Researcher: This site on a Campylobacter cupin domain protein mixes aromatic rings with charged side chains and polar loops. A binder has to cover the rings while replacing the hydrogen bonds that polar groups make with water.

Target: MILAQIHLNFTPYSLCAAKINEKGVKMKKRIYHVSEVAKGGEKAIKTVFCETDATSCAVWVVRAGQEVAAHAHTTSDDVWVCLQGEGVFYLAKKTDELLDNGKQVKFKSERSCRYEQISVKKGDVVVSAKGECHGMKNTGKEDFIFISVIAPLPADYVALG

Starting minibinder: GLDEYLSPEEREKLIALQEAARKGDESAYPQVIELHNALGAEGQQAMARFLYKRDPKVQRKIHQRQYEAAQ

Computed backbone of the complex, before any changes:
């Protein structure tokens, strides 16, 4: 009786996992570790790590002295969750007089004169509503890392900075 | 829709550029961005919806390249 050890040839774990994968069941990834998806470079990098039908989830890495240029999404909100570092956020409320109807937006330099720079740091959550200017500059010495959730999709891109 | 902001010829060019981008032609992205930047915000929104409806993956790549071009 036995004999239960006969089947210990035998990592039932490995066998179960293989069967799930071999059956072609595609498991949707639901949990992400920021350190595994975040990526920095010569310029600020946005890494989209997940999209649903309604949302796009990304991590930004903005190294010291780098920036995310001021921009807006006409029909999407953009929520930033600041995970590391410090800097200044570019804030303007709705910029209707800066967004034309069917024509090119005004020049960058004029728009940068029309937004406020507000301190942001780890632990802050910044909510930019549709049509609102948002951007930032890393004025600290460490990487500035934040999550961006854009909803609803699709997101457009209106340059403002 | 997008027809209010692009001529039929411009829309056909945009479709061809989206197809080229889908096939890996990197030179398509600056050309899509050029068309996009000639429009105001309402036209830019319409273009994003048009591209997304046809191919969400390519629209996402275009959106990423807009960020990269802006930095």
């Amino acid at each position: 009786m036995i004999l239960a050890q006969i089947h210990l040839n035998f990592t039932p774990y490995s066998l179960c996992a293989a069967k799930i994968n071999e059956k072609g069941v595609k498991m949707k990834k639901r949990i992400y570790h920021v350190s595994e998806v975040a990526k920095g470079g010569e310029k600020a990098i946005k890494t989209v790590f997940c999209e649903t039908d309604a949302t796009s989830c990304a991590v930004w890495v903005v190294r010291a002295g780098q920036e995310v240029a001021a921009h807006a999404h006409t029909t999407s909100d953009d929520v930033w969750v600041c995970l590391q570092g410090e800097g200044v956020f570019y804030l303007a409320k709705k910029t209707d007089e800066l967004l034309d109807n069917g024509k090119q937006v005004k020049f960058k330099s004029e728009r940068s004169c029309r937004y406020e720079q507000i301190s942001v740091k780890k632990g802050d959550v910044v909510v930019s509503a549709k049509g609102e200017c948002h951007g930032m500059k890393n004025t600290g010495k460490e990487d500035f890392i934040f999550i961006s959730v854009i909803a609803p999709l699709p997101a457009d891109y209106v340059a403002l900075g | 829709g997008l027809d209010e902001y692009l001529s039929p010829e411009e829309r056909e060019k945009l479709i061809a550029l989206q197809e080229a981008a889908r096939k890996g032609d990197e030179s398509a992205y600056p050309q899509v961005i050029e068309l996009h930047n000639a429009l105001g915000a309402e036209g830019q929104q319409a273009m994003a919806r048009f591209l997304y409806k046809r191919d969400p993956k390519v629209q996402r790549k275009i959106h990423q390249r807009q960020y990269e071009a802006a930095q």

Modeller: The structures and changes in binding discussed here are all predictions, with no measurement behind them. Each variant mutates the binder and is compared with the reference, the best design so far.

Researcher: Take A to S at position 41 with Y to L at position 67. A41 touches target L99. Y67, in helix 4, contacts target K46, W60, H71 and Y157 and hydrogen-bonds to H71 and H73.

Modeller: The pair is predicted to be strongly deleterious, and no reliable complex emerges. Losing the ring and hydroxyl probably matters, though the two mutations are not separated.

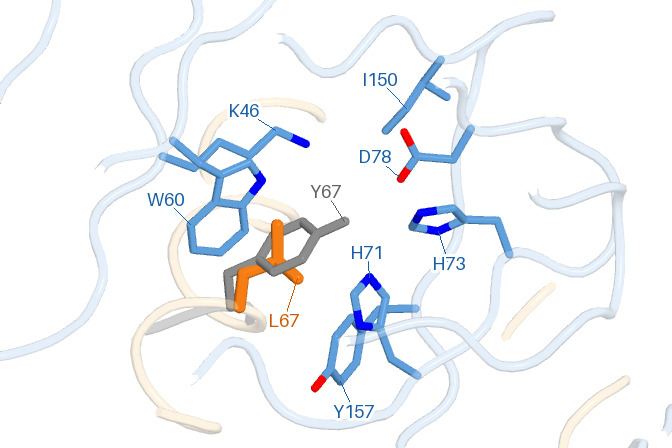
Y to L at position 67, with the old side chain gray, the new one orange, and target residues including W60, H71 and H73 blue. In every panel, a dashed line is a polar contact in that particular model; the text counts only contacts that most of the models share.

Researcher: What about L to F at position 39, a loop residue that grazes target G102, K103 and Q104?

Modeller: By the model, binding is much less likely. The binder's placement becomes uncertain; perhaps leucine supports the loop's own shape.

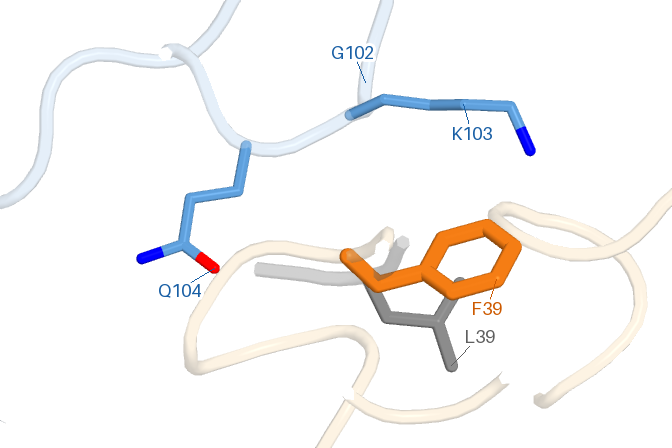
L to F at position 39, with target G102, K103 and Q104.

Researcher: And Y to F at position 67, removing the hydroxyl that bonds to target H71 and H73?

Modeller: That is predicted to be deleterious. The ring keeps its packing partners and adds target H73, but both hydrogen bonds disappear, suggesting that the histidines need a polar partner.

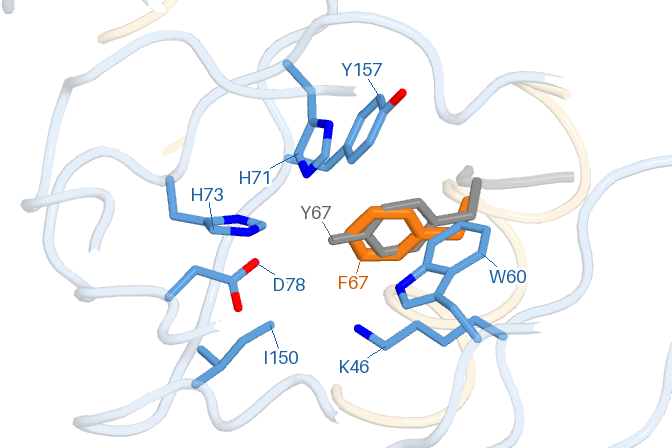
Y to F at position 67, with target W60, H71, H73 and Y157.

Researcher: Consider A to Q at position 41, beside target L99, with R to M at position 60, whose arginine in helix 4 forms a salt bridge with target E51.

Modeller: The model makes this variant less likely to bind. Q41 meets target T74, while M60 touches target E51 without pairing its charge. The lost bridge is a plausible cause, but either mutation could contribute.

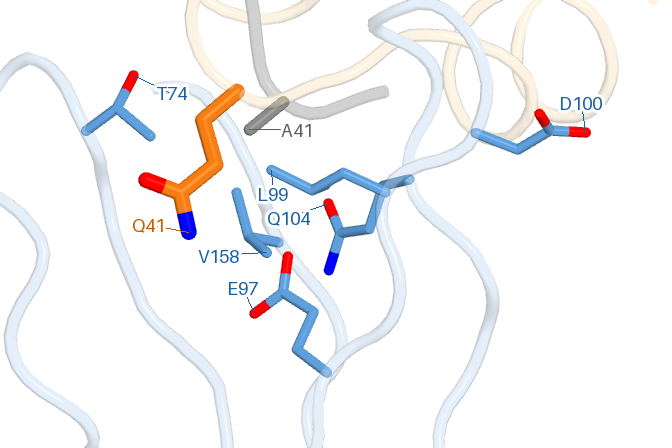
A to Q at position 41, with target T74 and L99.

Researcher: How about H to R at position 63 with Q to Y at position 71? H63 lies against target A155 and D156, bonding to the latter's backbone. The terminal Q71 touches target K43 and bonds to the A69 backbone.

Modeller: Together they are predicted to be highly deleterious. R63 pairs with target E51 and bonds to the A155 backbone, but approaches the positive K46. Y71 bonds to the target's E67 backbone, and binder A70 loses target Y157. Repulsion and displaced contacts may outweigh the gains.

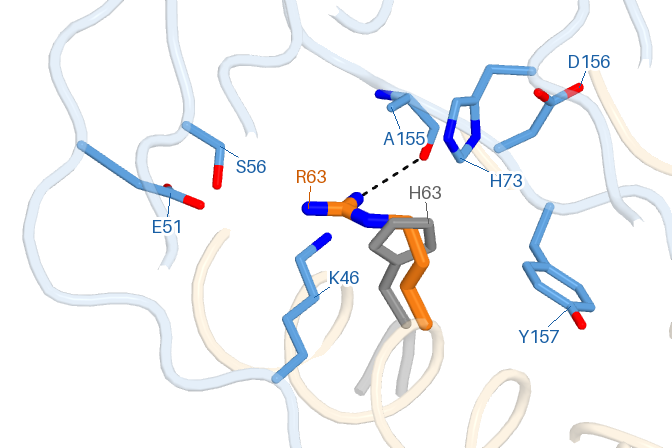
H to R at position 63, with target K46, E51, A155 and D156.

Researcher: What of L to Y at position 39, at the fringe of target G102, K103 and Q104?

Modeller: Binding is far less likely, by the model, which finds no dependable arrangement. A ring may suit this loop poorly, with or without a hydroxyl.

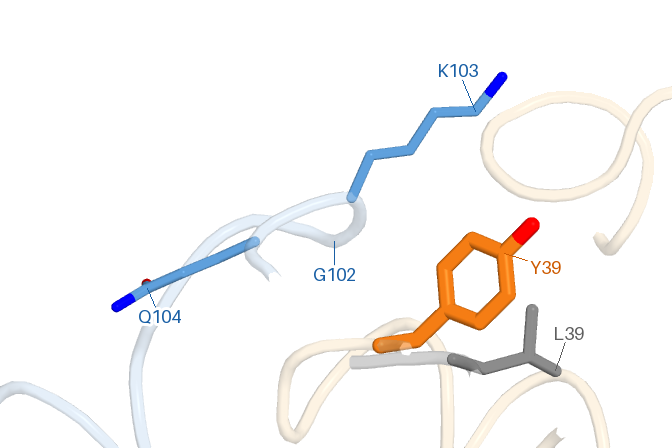
L to Y at position 39, with target G102, K103 and Q104.

Researcher: And R to Y at position 60, the partner of target E51?

Modeller: The predicted effect is strongly deleterious, with no trustworthy bound structure. Tyrosine cannot form the salt bridge, and its rigid ring may fit badly where a flexible chain sat.

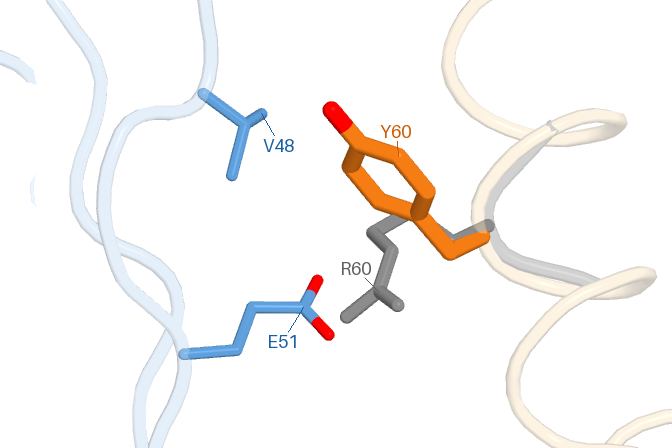
R to Y at position 60, with target V48 and E51.

Researcher: Take Y to M at position 52 with Y to W at position 67. Y52, in helix 3, covers target L153 and P154, while Y67 sits among target W60, H71 and H73.

Modeller: This variant is much less likely to bind, by the model, and its contacts are uncertain. Tryptophan is larger and lacks the hydroxyl, while methionine offers proline no flat face. Either could be responsible.

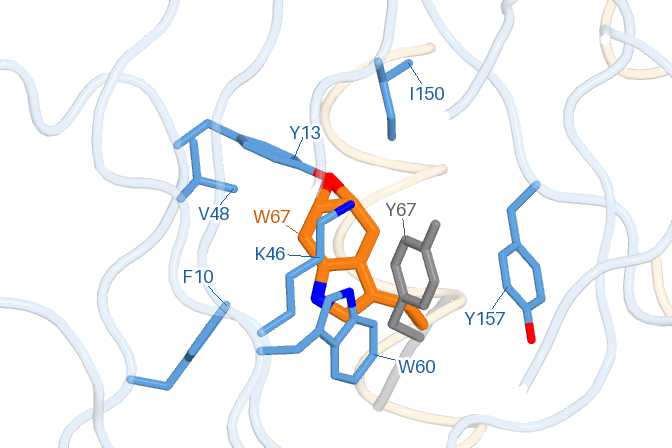
Y to W at position 67, with target K46, W60, I150 and Y157.

Researcher: What happens with R to Y at position 49, in helix 3, where arginine only brushes target T75 and P154?

Modeller: It is predicted to be beneficial and becomes the reference. Y49 rests on target P154, and binder Q71 gains contact with target W60 and a backbone hydrogen bond to K43. Aromatic faces pack well against proline, which may explain the gain.

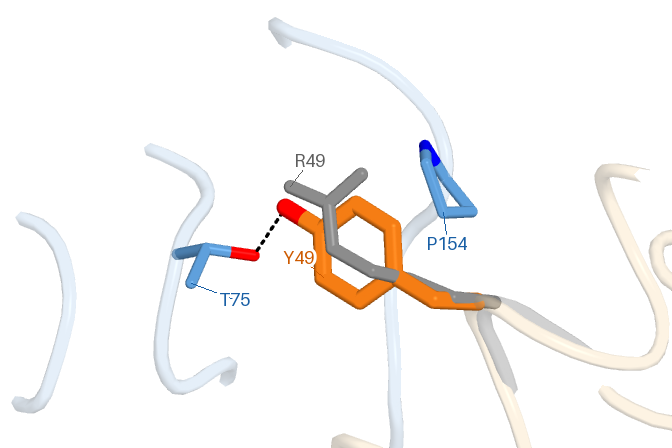
R to Y at position 49, with target T75 and P154.

Researcher: Consider Q to D at position 44 with A to F at position 70. Q44 skims target D156, Y157 and V158, and A70 lies against Y157.

Modeller: The combination is predicted to be severely deleterious, leaving the binding geometry unresolved. Aspartate might repel target D156, or phenylalanine might crowd Y157.

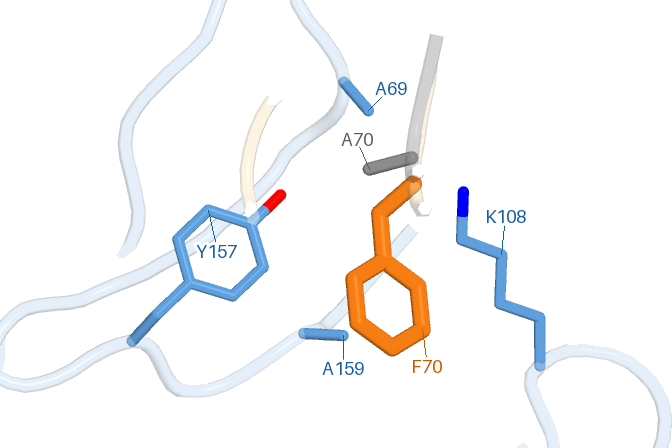
A to F at position 70, with target A69, Y157 and A159.

Researcher: And H to E at position 36, in helix 2, where histidine bonds to the backbone of target Y157?

Modeller: The model rates binding far less likely. That bond vanishes, as do those from binder Q59 to target A155 and binder Q71 to target K43. A carboxylate cannot donate a hydrogen bond and may be repelled by target D156.

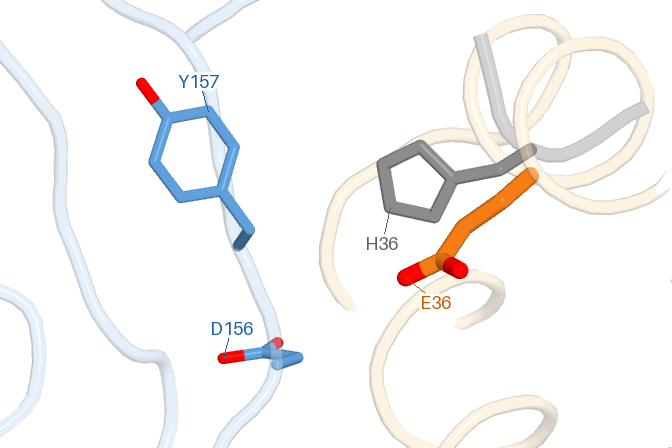
H to E at position 36, with target D156 and Y157.

Researcher: How about G to A at position 40 with Q to S at position 71? G40 lightly touches target G102, while Q71 reaches target K43, W60 and A69.

Modeller: A strongly deleterious effect is predicted. A40 only grazes target D100 and V105, and S71 keeps just a faint contact with target K43. Serine may be too short, and the loop may also need glycine's flexibility.

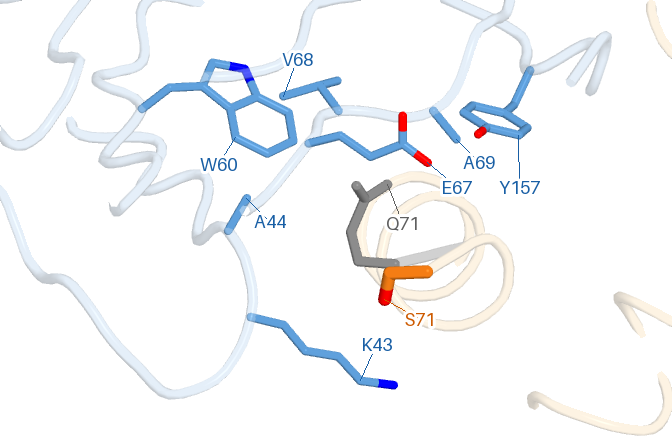
Q to S at position 71, with target K43, W60 and A69.

Researcher: What about A to L at position 48, where helix 3 meets target D156?

Modeller: By the model, it is much less likely to bind. Leucine adds target P154 and A155, but binder Y52 loses target L153, and binder Q71 loses its bond to target K43. The bulk probably shifts a close fit.

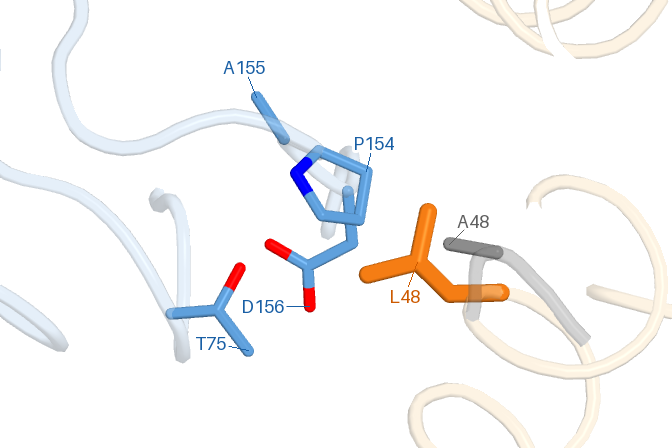
A to L at position 48, with target P154, A155 and D156.

Researcher: And Q to H at position 44, loosely touching target D156, Y157 and V158?

Modeller: This is predicted to be deleterious. Yet histidine packs against target D156 and V158 and bonds to the Y157 backbone, so the contacts do not explain the result.

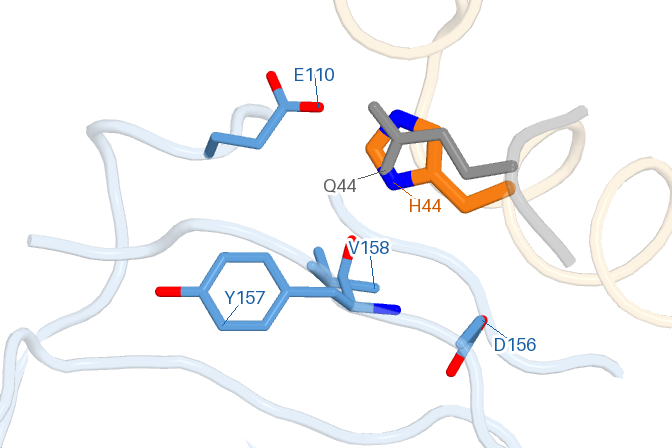
Q to H at position 44, with target D156, Y157 and V158.

Researcher: Take Q to A at position 66, where helix 4 leans on target Y157.

Modeller: Binding becomes far less likely, by the model. Alanine still touches target Y157, while binder A48 loses target D156 and binder Y67 gains packing with target H73. The longer glutamine may help seat the binder against the target loop.

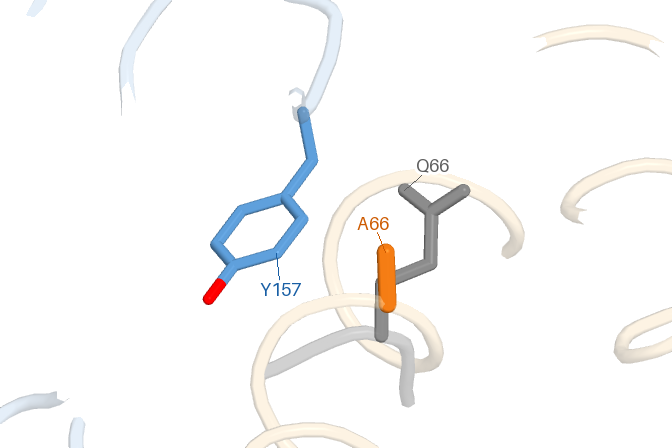
Q to A at position 66, with target Y157.

Researcher: What of L to I at position 39, which has no persistent target contact in this reference?

Modeller: It is predicted to be highly deleterious, with no convincing placement. Target contacts offer no explanation. Since both aromatic replacements also fare poorly, the binder's fold may depend on leucine's particular shape.

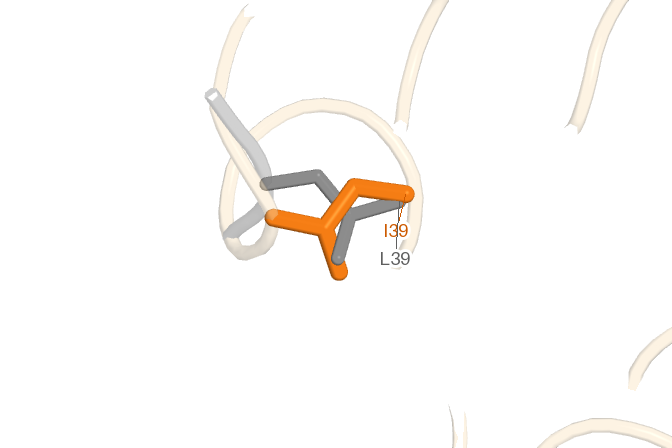
L to I at position 39, with the variant superimposed on the reference's pose.

Researcher: And Q to F at position 71, where glutamine contacts target W60 and bonds to K43 and A69?

Modeller: The model finds it much less likely to bind. Phenylalanine lies against target K43 and A44, losing W60 and both hydrogen bonds. Glutamine seems to combine the reach and polarity needed here.

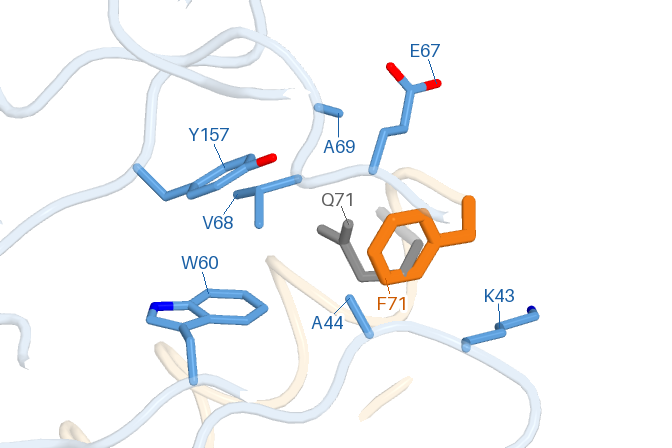
Q to F at position 71, with target K43, A44, W60 and A69.

Researcher: Consider E to Q at position 42 with Q to N at position 45, both in helix 3. E42 has no stable target partner, and Q45 touches target T74 and T75.

Modeller: The pair is predicted to be beneficial and is carried forward. Q42 meets target N101, while N45 packs against target T74 and D156 and hydrogen-bonds to T75 and D156. The shorter amide may align better, and removing a charge may help near acidic loops, but neither mutation can be credited alone.

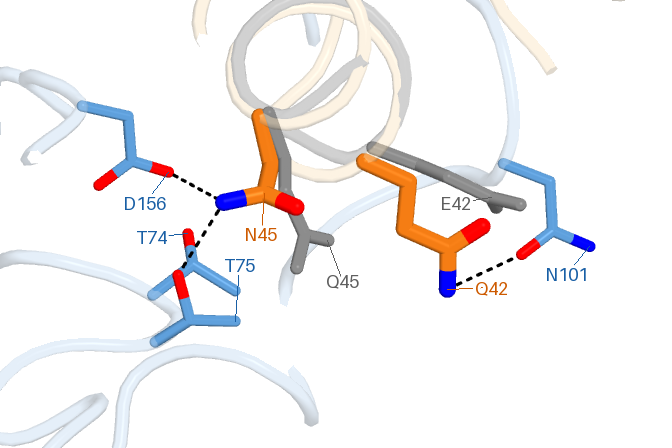
Q to N at position 45 and E to Q at position 42, with target T74, T75, N101 and D156.

Researcher: Which design is best overall?

Modeller: The one carrying Q42, N45 and Y49, which the model makes far more likely to bind than the start. Here Y49 also hydrogen-bonds to target T75.

Final sequence: GLDEYLSPEEREKLIALQEAARKGDESAYPQVIELHNALGAQGQNAMAYFLYKRDPKVQRKIHQRQYEAAQ

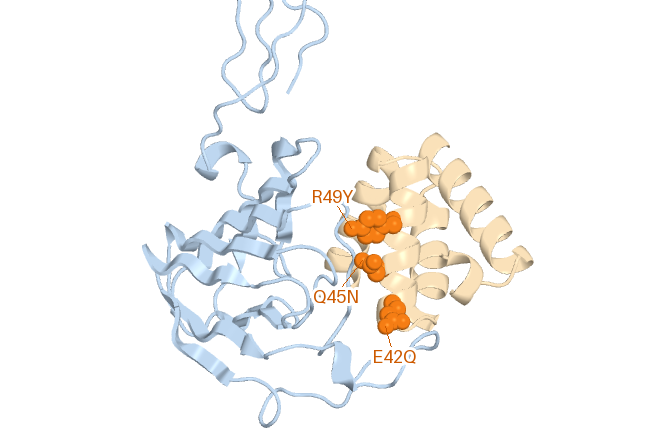
The final complex, with the target pale blue, the binder pale orange and the side chains changed from the start as orange spheres.

Researcher: So what does this target want from a binder?

Modeller: Along helix 4 and its tail, the predictions favor Y67 with its hydroxyl at target H71 and H73, a positive R60 opposite target E51, Q66 against target Y157, and the Q71 amide reaching target A69. Binder H36 and H63 supply hydrogen bonds to the target's loop backbone. In helix 3, the predictions favor tyrosines at 49 and 52 around target P154, a small A48, and the neutral amides Q42 and N45 together.

They argue against replacing binder L39, adding bulk at 48, trading hydrogen bonds for plain rings at 67 or 71, and, more tentatively, placing like charges near target D156 or K46. Extra contacts alone do not ensure better predicted binding.